Designing an antibody Fv against a Paenibacillus DUF1292 protein

The target was a DUF1292 domain-containing protein from Paenibacillus: MSDLSASSVKLTTRLLEAYGVLIELTDEQDQTTVYRLISEFETETGAYAVLQKDNGLPEDEVEILKIIDSTEGRPELVTIDDDDEWEDVAELYDELTLPFED

The starting design was an antibody Fv: VH: QVQLQQSGPRLVRPSQTLSLTCAISGDSVSNRSVAWSWIRQSPSRGLEWLGRTYYLGSWQNDYAVSVKSRITVNPDTSRNQFTLQLNSVTPEDTALYYCARGMGPFNYYSARVLEYWGQGTLVTVSS VL: QSALTQPASVSGSPGQSITISCTGTSSDVPLLFAVNWYQQHPDKAPKVLLYEVSKRPSGVSSRFSGSKSGNTASLTISGLQAEDQADYHCSSLNSKYQAVFGGGTKLTVL

Modelled complex:
């Protein structure tokens, strides 16, 4: 189990309430990609969102981003730049979404 | 295989509490990858999801707005089961009640997918 | 007052393909990505056939397929068999992310 596996995970709806289930992200080149919001949750290290590109491919990788507060108090999404943090959150996500063996 | 076996009374008087139990075999009620739901079915309202319990670091609950003030769903880890309590019942609560194991609560789109169902318990609320 | 509308009944002959529709009555199109289908034989509990529109759980026949176009999801049963005679329920999420069910469709195999 990851270092975060024993910590409390709380499902949240901050992005959902602010933006709905389709979220547009714009890169540094003003290119916009539409994502489906798969989940959002809080842990002891922060708040995170799981996104998947809205292109209809069911096997596409998910993106895991961090939720921060903007200066205006709205939730914003940023990359998880700390590799250890990213690995911990990714492992937690995998553990919580994998089924037990029957 | 995962199997869900329901038990509980079939007749409940108005204003009393409806209580049902769902015993689990082939899985643990503490399985972090699933959620444990109650659903009912009646001719007038069809299928209605009522609520669930699930474990994400702590036990959490999620209840349908229509019954939120009257419902409790509890895990029982020692007996590997979960229960429904529905308070202050009326004849409109007469229905066929099912327990179910659902996909985990983590993905908004799959969280209400109900994979395994109990056999059903017809509960009549009548004087 | 169901947010999901299904035909009350549909029929087909063995070997044919049939389609059951499930139409949202609101503008919650993104929530139709959560469309699930359940099969229910008389006096039995429902059984999940499809989830997230078209995903098939392990053990469900490939004769069952799902699709979505606009505000309508469809369950298609190919190679219809006598044991497919059952009620079929669609389900999705309302704007409060609570499960809602369609009224059900009775499939008769002639």
């Amino acid at each position: 189990m990851s270092d975060l596996s024993a910590s409390s995970v709380k499902l949240t709806t901050r992005l959902l309430e602010a933006y709905g289930v389709l979220i547009e992200l714009t890169d540094e080149q003003d290119q916009t990609t539409v994502y489906r919001l798969i989940s959002e949750f809080e842990t002891e290290t922060g708040a995170y969102a799981v996104l998947q590109k809205d292109n209809g491919l069911p096997e596409d990788e998910v993106e895991i981003l961090k939720i921060i507060d903007s200066t205006e108090g709205r939730p914003e999404l940023v990359t998880i730049d700390d590799d250890d943090e990213w690995e911990d959150v990714a492992e937690l996500y995998d553990e919580l979404t994998l089924p037990f063996e029957d | 295989q995962v199997q869900l076996q329901q038990s509980g009374p079939r007749l409940v008087r108005p204003s009393q509490t409806l209580s049902l139990t769902c015993a689990i075999s082939g899985d643990s009620v503490s399985n972090r990858s699933v959620a444990w739901s109650w659903i009912r079915q009646s001719p007038s309202r069809g299928l209605e999801w009522l609520g669930r319990t699930y474990y994400l670091g702590s036990w959490q609950n999620d209840y349908a707005v229509s019954v939120k003030s009257r419902i409790t769903v509890n895990p029982d880890t020692s007996r590997n089961q979960f229960t429904l309590q529905l308070n202050s019942v009326t004849p409109e609560d007469t229905a066929l009640y099912y327990c179910a194991r659902g996909m985990g609560p983590f993905n908004y789109y799959s969280a209400r997918v109900l994979e395994y169902w109990g056999q059903g318990t017809l509960v009549t609320v009548s004087s | 007052q169901s947010a999901l509308t299904q035909p009350a009944s549909v029929s087909g002959s063995p070997g044919q393909s049939i389609t059951i529709s499930c139409t949202g009555t609101s503008s919650d199109v993104p929530l139709l990505f959560a469309v699930n289908w359940y099969q229910q034989h008389p006096d039995k509990a429902p059984k999940v056939l499809l989830y997230e529109v078209s995903k098939r759980p392990s053990g469900v026949s490939s004769r069952f397929s799902g699709s979505k176009s606009g505000n309508t999801a469809s369950l298609t049963i190919s190679g219809l068999q006598a044991e497919d005679q059952a009620d079929y329920h669609c389900s999705s999420l309302n704007s409060k992310y609570q499960a809602v069910f369609g009224g059900g469709t009775k499939l008769t195999v002639l």

Numbering runs sequentially along each chain. All structures were computed, and the effect of each change was inferred from the predicted interface rather than measured.

At the start, heavy-chain CDR-H3 lay along a target strand, with F106, Y108 and Y109 hydrogen-bonding to target S39, I38 and L37, respectively. Heavy-chain L56 rested against target V9, L11 and L96, while heavy-chain R32 formed a salt bridge with target E95. Light-chain Y97 covered target L16 and V21.

Variant 1. Owing to heavy-chain F106L and Y108L in CDR-H3, the predicted complex strengthened, and this variant became the reference, the design to beat. Both leucines kept the backbone hydrogen bonds to the target strand, and L106 still met hydrophobic target F41, Y93 and L96, although the tyrosine's bonds to target T12 and E40 disappeared. The pose shifted, with heavy-chain R32 trading its salt bridge for a hydrogen bond to target S7. Smaller side chains may have let the loop settle better, but neither change was tested alone.

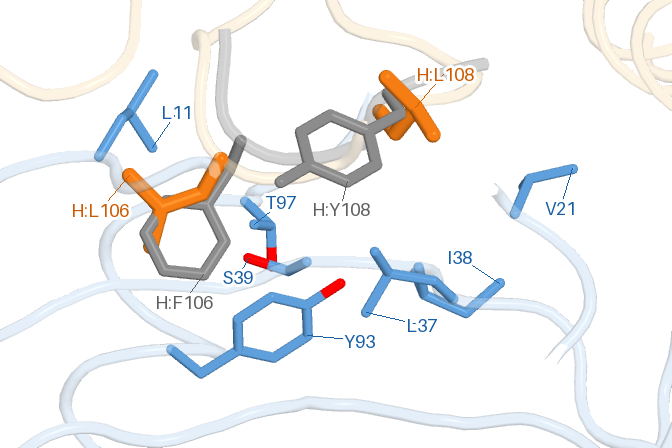
Heavy-chain F106L and Y108L near target I38, S39 and Y93, with old side chains gray, new ones orange and target residues blue. Throughout, dashed lines are the polar contacts of just the one model drawn; only those that persist from model to model count as bonds in the text.

Variant 2. Against the reference, heavy-chain R32N in CDR-H1 likely tied on predicted binding and was not kept. Arginine had hydrogen-bonded to the backbone of target S5 and S7, whereas the shorter asparagine only grazed target A6 and L96. Those bonds therefore seemed dispensable.

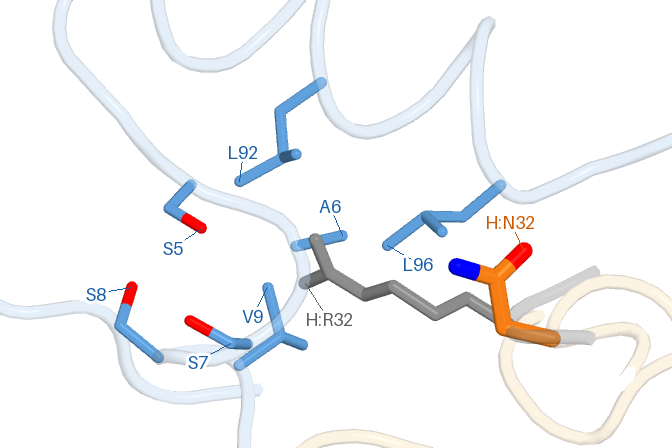
Heavy-chain R32N with target S5, A6, S7 and L96.

Variant 3. When the binder took on light-chain F33E in CDR-L1, the result was an improvement in predicted binding. Phenylalanine had hardly reached target R36, but glutamate lay against it and formed a salt bridge, and light-chain L31 picked up target V21. Pairing opposite charges probably helped, and the change joined the reference.

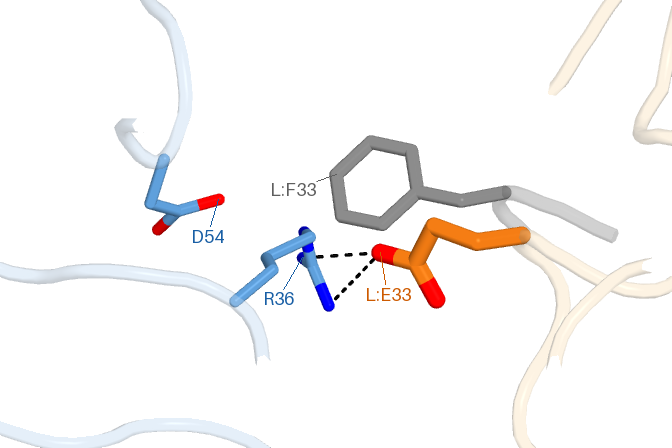
Light-chain F33E with target R36 and D54.

Variant 4. Owing to heavy-chain E115D in CDR-H3, the modelled complex weakened greatly, so the reference stood. Aspartate, with the same charge but one carbon fewer, still contacted target F100. Heavy-chain R32 lost its bond to target S7, but that had seemed dispensable, leaving the large drop unexplained.

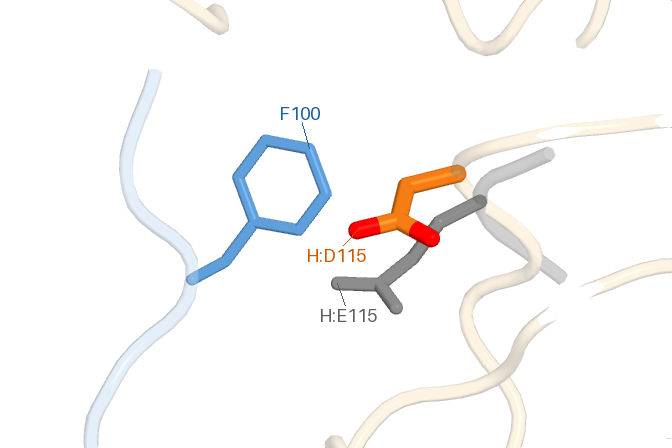
Heavy-chain E115D beside target F100.

Variant 5. Against the reference, heavy-chain L56H in CDR-H2 likely lost heavily on predicted binding and was dropped. Leucine had nestled against target V9 and L96 and paired its backbone with V9. The histidine variant could not be placed reliably, so a poor match between its polar ring and this greasy patch remained a conjecture.

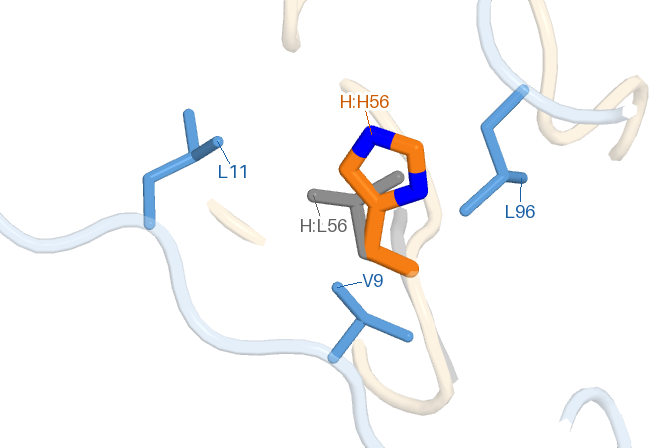
Heavy-chain L56H with target V9, L11 and L96.

Variant 6. With heavy-chain R52L in CDR-H2 and Y116M in CDR-H3, the result was a large loss of predicted binding, and both were discarded. R52 had only brushed target L11, and neither Y116 nor the replacements held a steady contact. The harm was perhaps indirect, since heavy-chain L106 lost target Y93 and light-chain Y97 lost target V21.

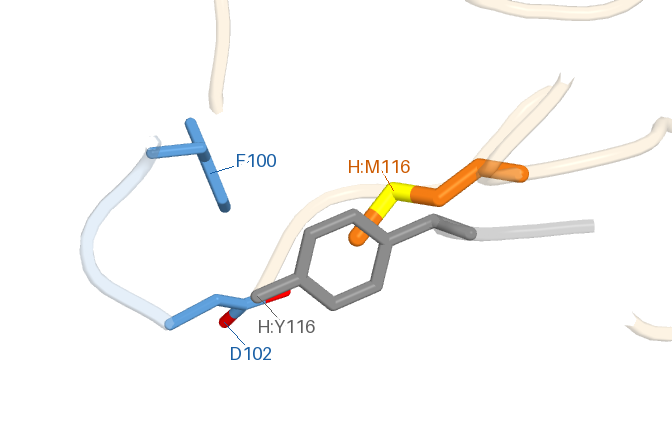
Heavy-chain Y116M with target F100 and D102.

Variant 7. Owing to heavy-chain S33R in CDR-H1, the predicted complex strengthened, giving a new reference. Arginine preserved serine's hydrogen bond to the backbone of target E95 and added packing against target L96 and L98. Its long hydrocarbon stem probably covered leucines that serine could not reach.

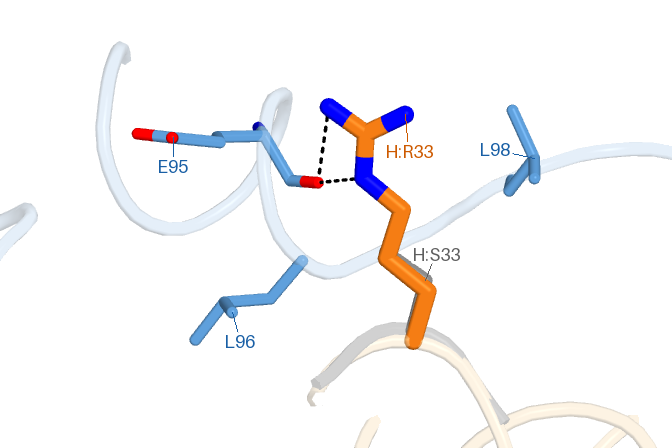
Heavy-chain S33R with target E95, L96 and L98.

Variant 8. Against the reference, heavy-chain L106M and N107F in CDR-H3 likely lost by a wide margin on predicted binding and were set aside. Methionine kept leucine's packing partners, and phenylalanine pressed on target I38 and T97, replacing asparagine's faint contacts. However, the pose shifted and hydrogen bonds to target S39, V9, S5 and S7 vanished, suggesting that the pair disturbed the backbone alignment.

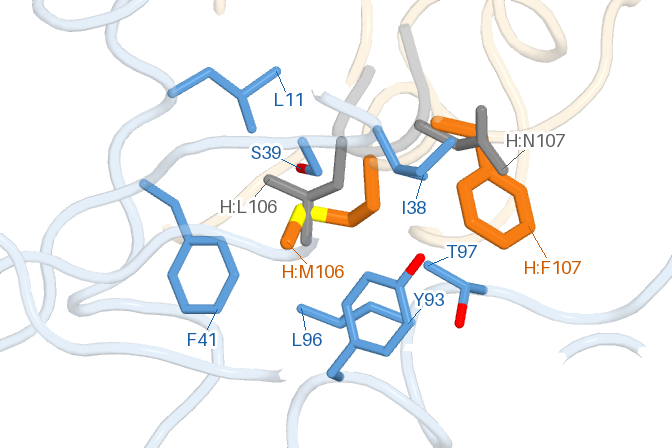
Heavy-chain L106M and N107F with target I38, S39, Y93 and T97.

Variant 9. When the binder took on heavy-chain Y54I in CDR-H2, predicted binding fell steeply, so tyrosine stayed. Isoleucine sat more firmly against target L11, but the salt bridge between light-chain E33 and target R36 broke. Closer local packing may have come at the expense of the fit elsewhere.

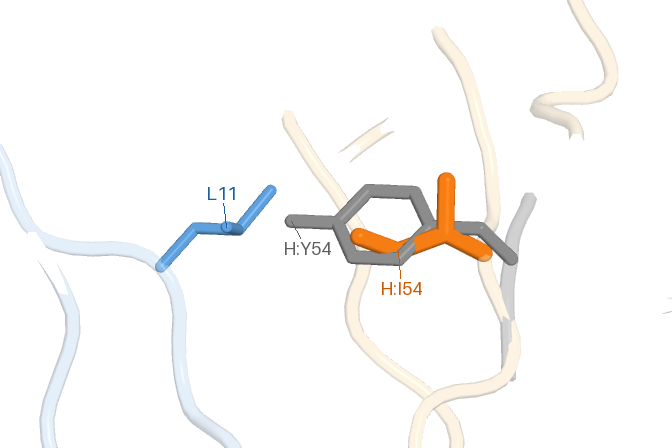
Heavy-chain Y54I beside target L11.

Variant 10. Owing to light-chain Y97G in CDR-L3, the modelled complex weakened sharply, and the reference held. The ring had covered target L16 and V21, while glycine, lacking a side chain, scarcely reached L16. Uncovering this hydrophobic patch was the probable cost.

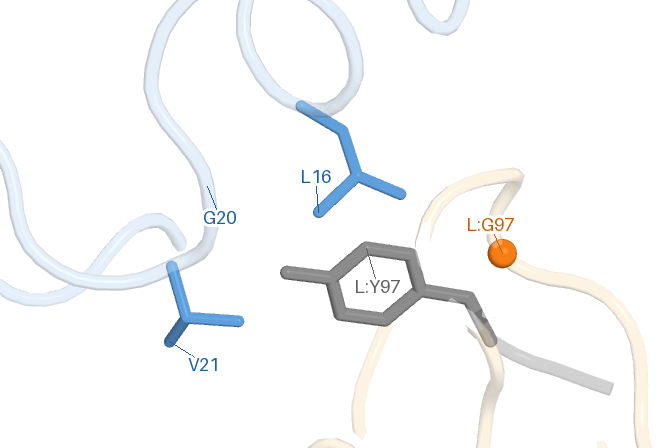
Light-chain Y97G with target L16, G20 and V21.

Variant 11. Against the reference, heavy-chain Y54Q likely lost badly on predicted binding and was rejected. Glutamine, like tyrosine, only skimmed target L11, but heavy-chain R33 and L56 both came away from target L96. Since hydrophobic and polar replacements both fared poorly, the aromatic ring may have supported the surrounding loops.

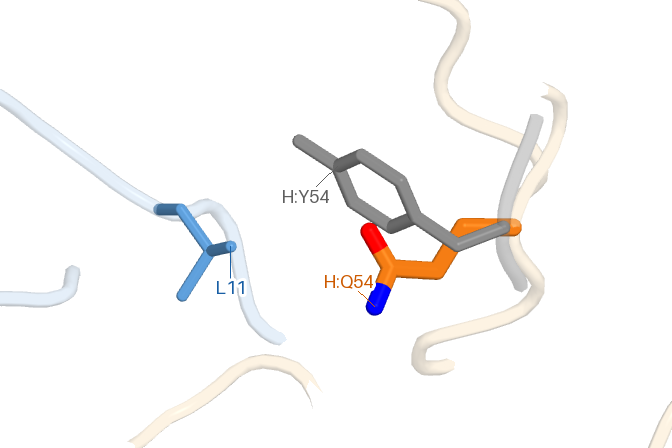
Heavy-chain Y54Q beside target L11.

Variant 12. With heavy-chain M103P in CDR-H3, the result was a severe loss of predicted binding, so methionine remained. Its packing against target F100 dwindled to a light touch, and hydrogen bonds to target S5, S7 and V9 were lost elsewhere. Proline restricts the backbone and may have distorted the loop.

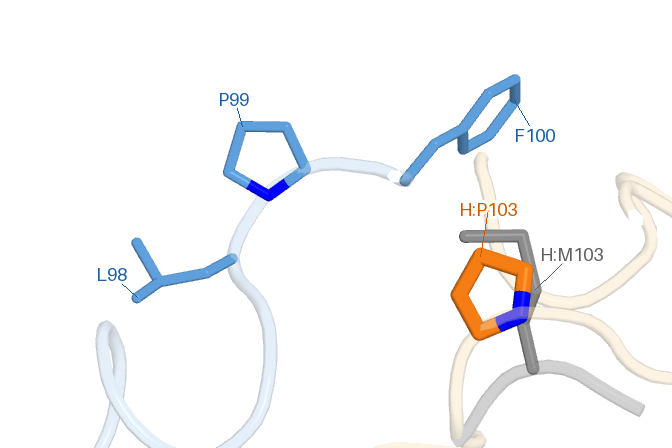
Heavy-chain M103P with target L98, P99 and F100.

Variant 13. Owing to heavy-chain Y109D in CDR-H3, the predicted complex became far weaker, and the change was dropped. Tyrosine had lain against target R36 and I38 while hydrogen-bonding to the backbone of target L37. No dependable pose emerged with aspartate, whose charge presumably could not make up for the ring's reach and surface.

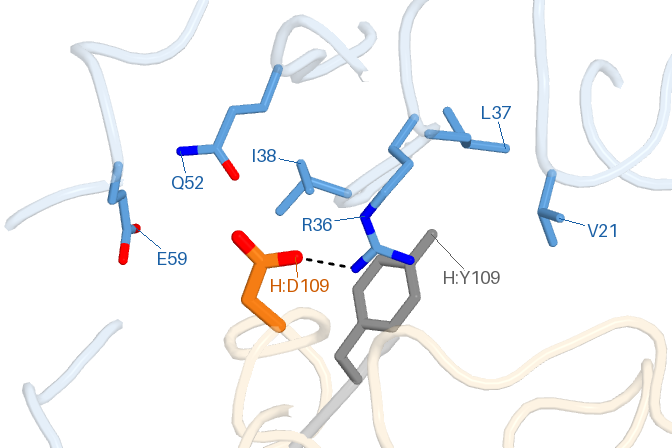
Heavy-chain Y109D with target R36, L37 and I38.

Variant 14. Against the reference, heavy-chain N107I likely fell far behind on predicted binding and was not retained. Asparagine had lightly touched target I38, S39 and Y93. Isoleucine engaged target T97, but heavy-chain Y109 lost its bond to target L37 and light-chain E33 its packing against target R36. As perhaps in variant 8, hydrophobic bulk here seemed to unsettle contacts along the strand.

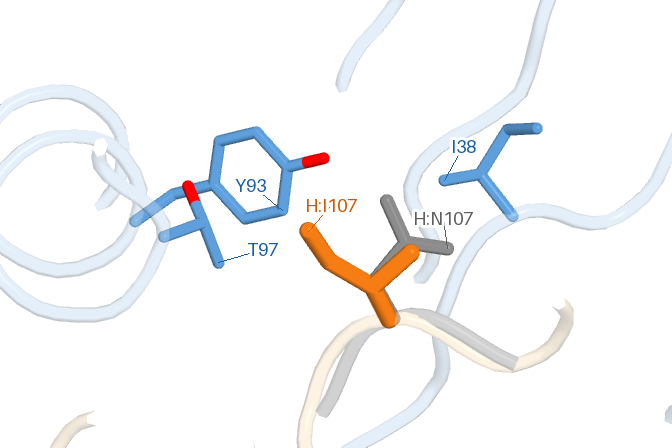
Heavy-chain N107I with target I38, Y93 and T97.

Variant 15. When the binder took on heavy-chain M103R and E115M in CDR-H3, predicted binding stayed about the same, and the reference was kept. Both original residues had contacted target F100. Arginine instead met target P99 and formed a salt bridge with target D102, which the new methionine also touched. These contacts may have offset those surrendered.

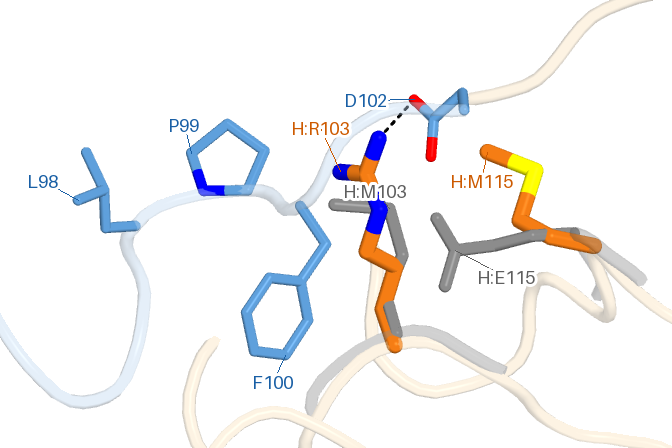
Heavy-chain M103R and E115M with target P99, F100 and D102.

The best design overall was variant 7, carrying heavy-chain S33R, F106L and Y108L with light-chain F33E. Its interface was confidently modelled, and it was predicted to bind far better than the start.

Its sequence was: VH: QVQLQQSGPRLVRPSQTLSLTCAISGDSVSNRRVAWSWIRQSPSRGLEWLGRTYYLGSWQNDYAVSVKSRITVNPDTSRNQFTLQLNSVTPEDTALYYCARGMGPLNLYSARVLEYWGQGTLVTVSS VL: QSALTQPASVSGSPGQSITISCTGTSSDVPLLEAVNWYQQHPDKAPKVLLYEVSKRPSGVSSRFSGSKSGNTASLTISGLQAEDQADYHCSSLNSKYQAVFGGGTKLTVL

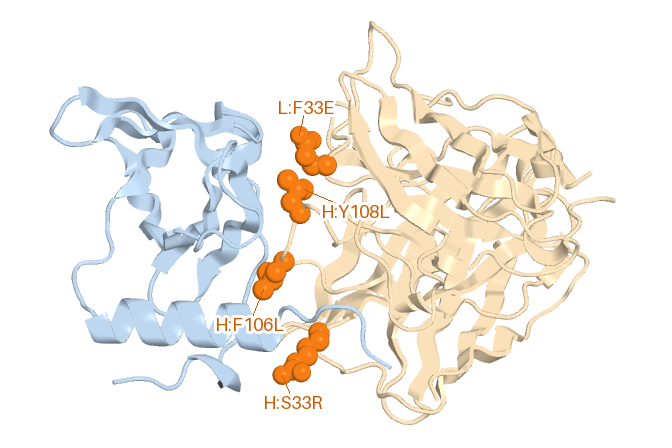
The final complex, with the target pale blue, the binder pale orange and side chains that differ from the start as orange spheres.

The predictions favored a CDR-H3 hydrogen-bonded along target L37 to S39, with leucines together at heavy-chain 106 and 108, a small polar asparagine between them and tyrosine at 109. Around that core, they favored covering hydrophobic patches: heavy-chain L56 on target V9 and L96, the long heavy-chain R33 on target L96 and L98, and aromatic light-chain Y97 on target L16 and V21. Target R36 was better served by an acidic residue at light-chain 33.

They tolerated asparagine at heavy-chain 32 and one paired replacement at 103 and 115. They disfavored stripping the ring from heavy-chain Y54 or Y109 or light-chain Y97, along with heavy-chain histidine at 56, proline at 103, hydrophobic bulk at 107, aspartate at 115, and R52L combined with Y116M. Extra packing appeared worthwhile only when the contacts along the target strand survived.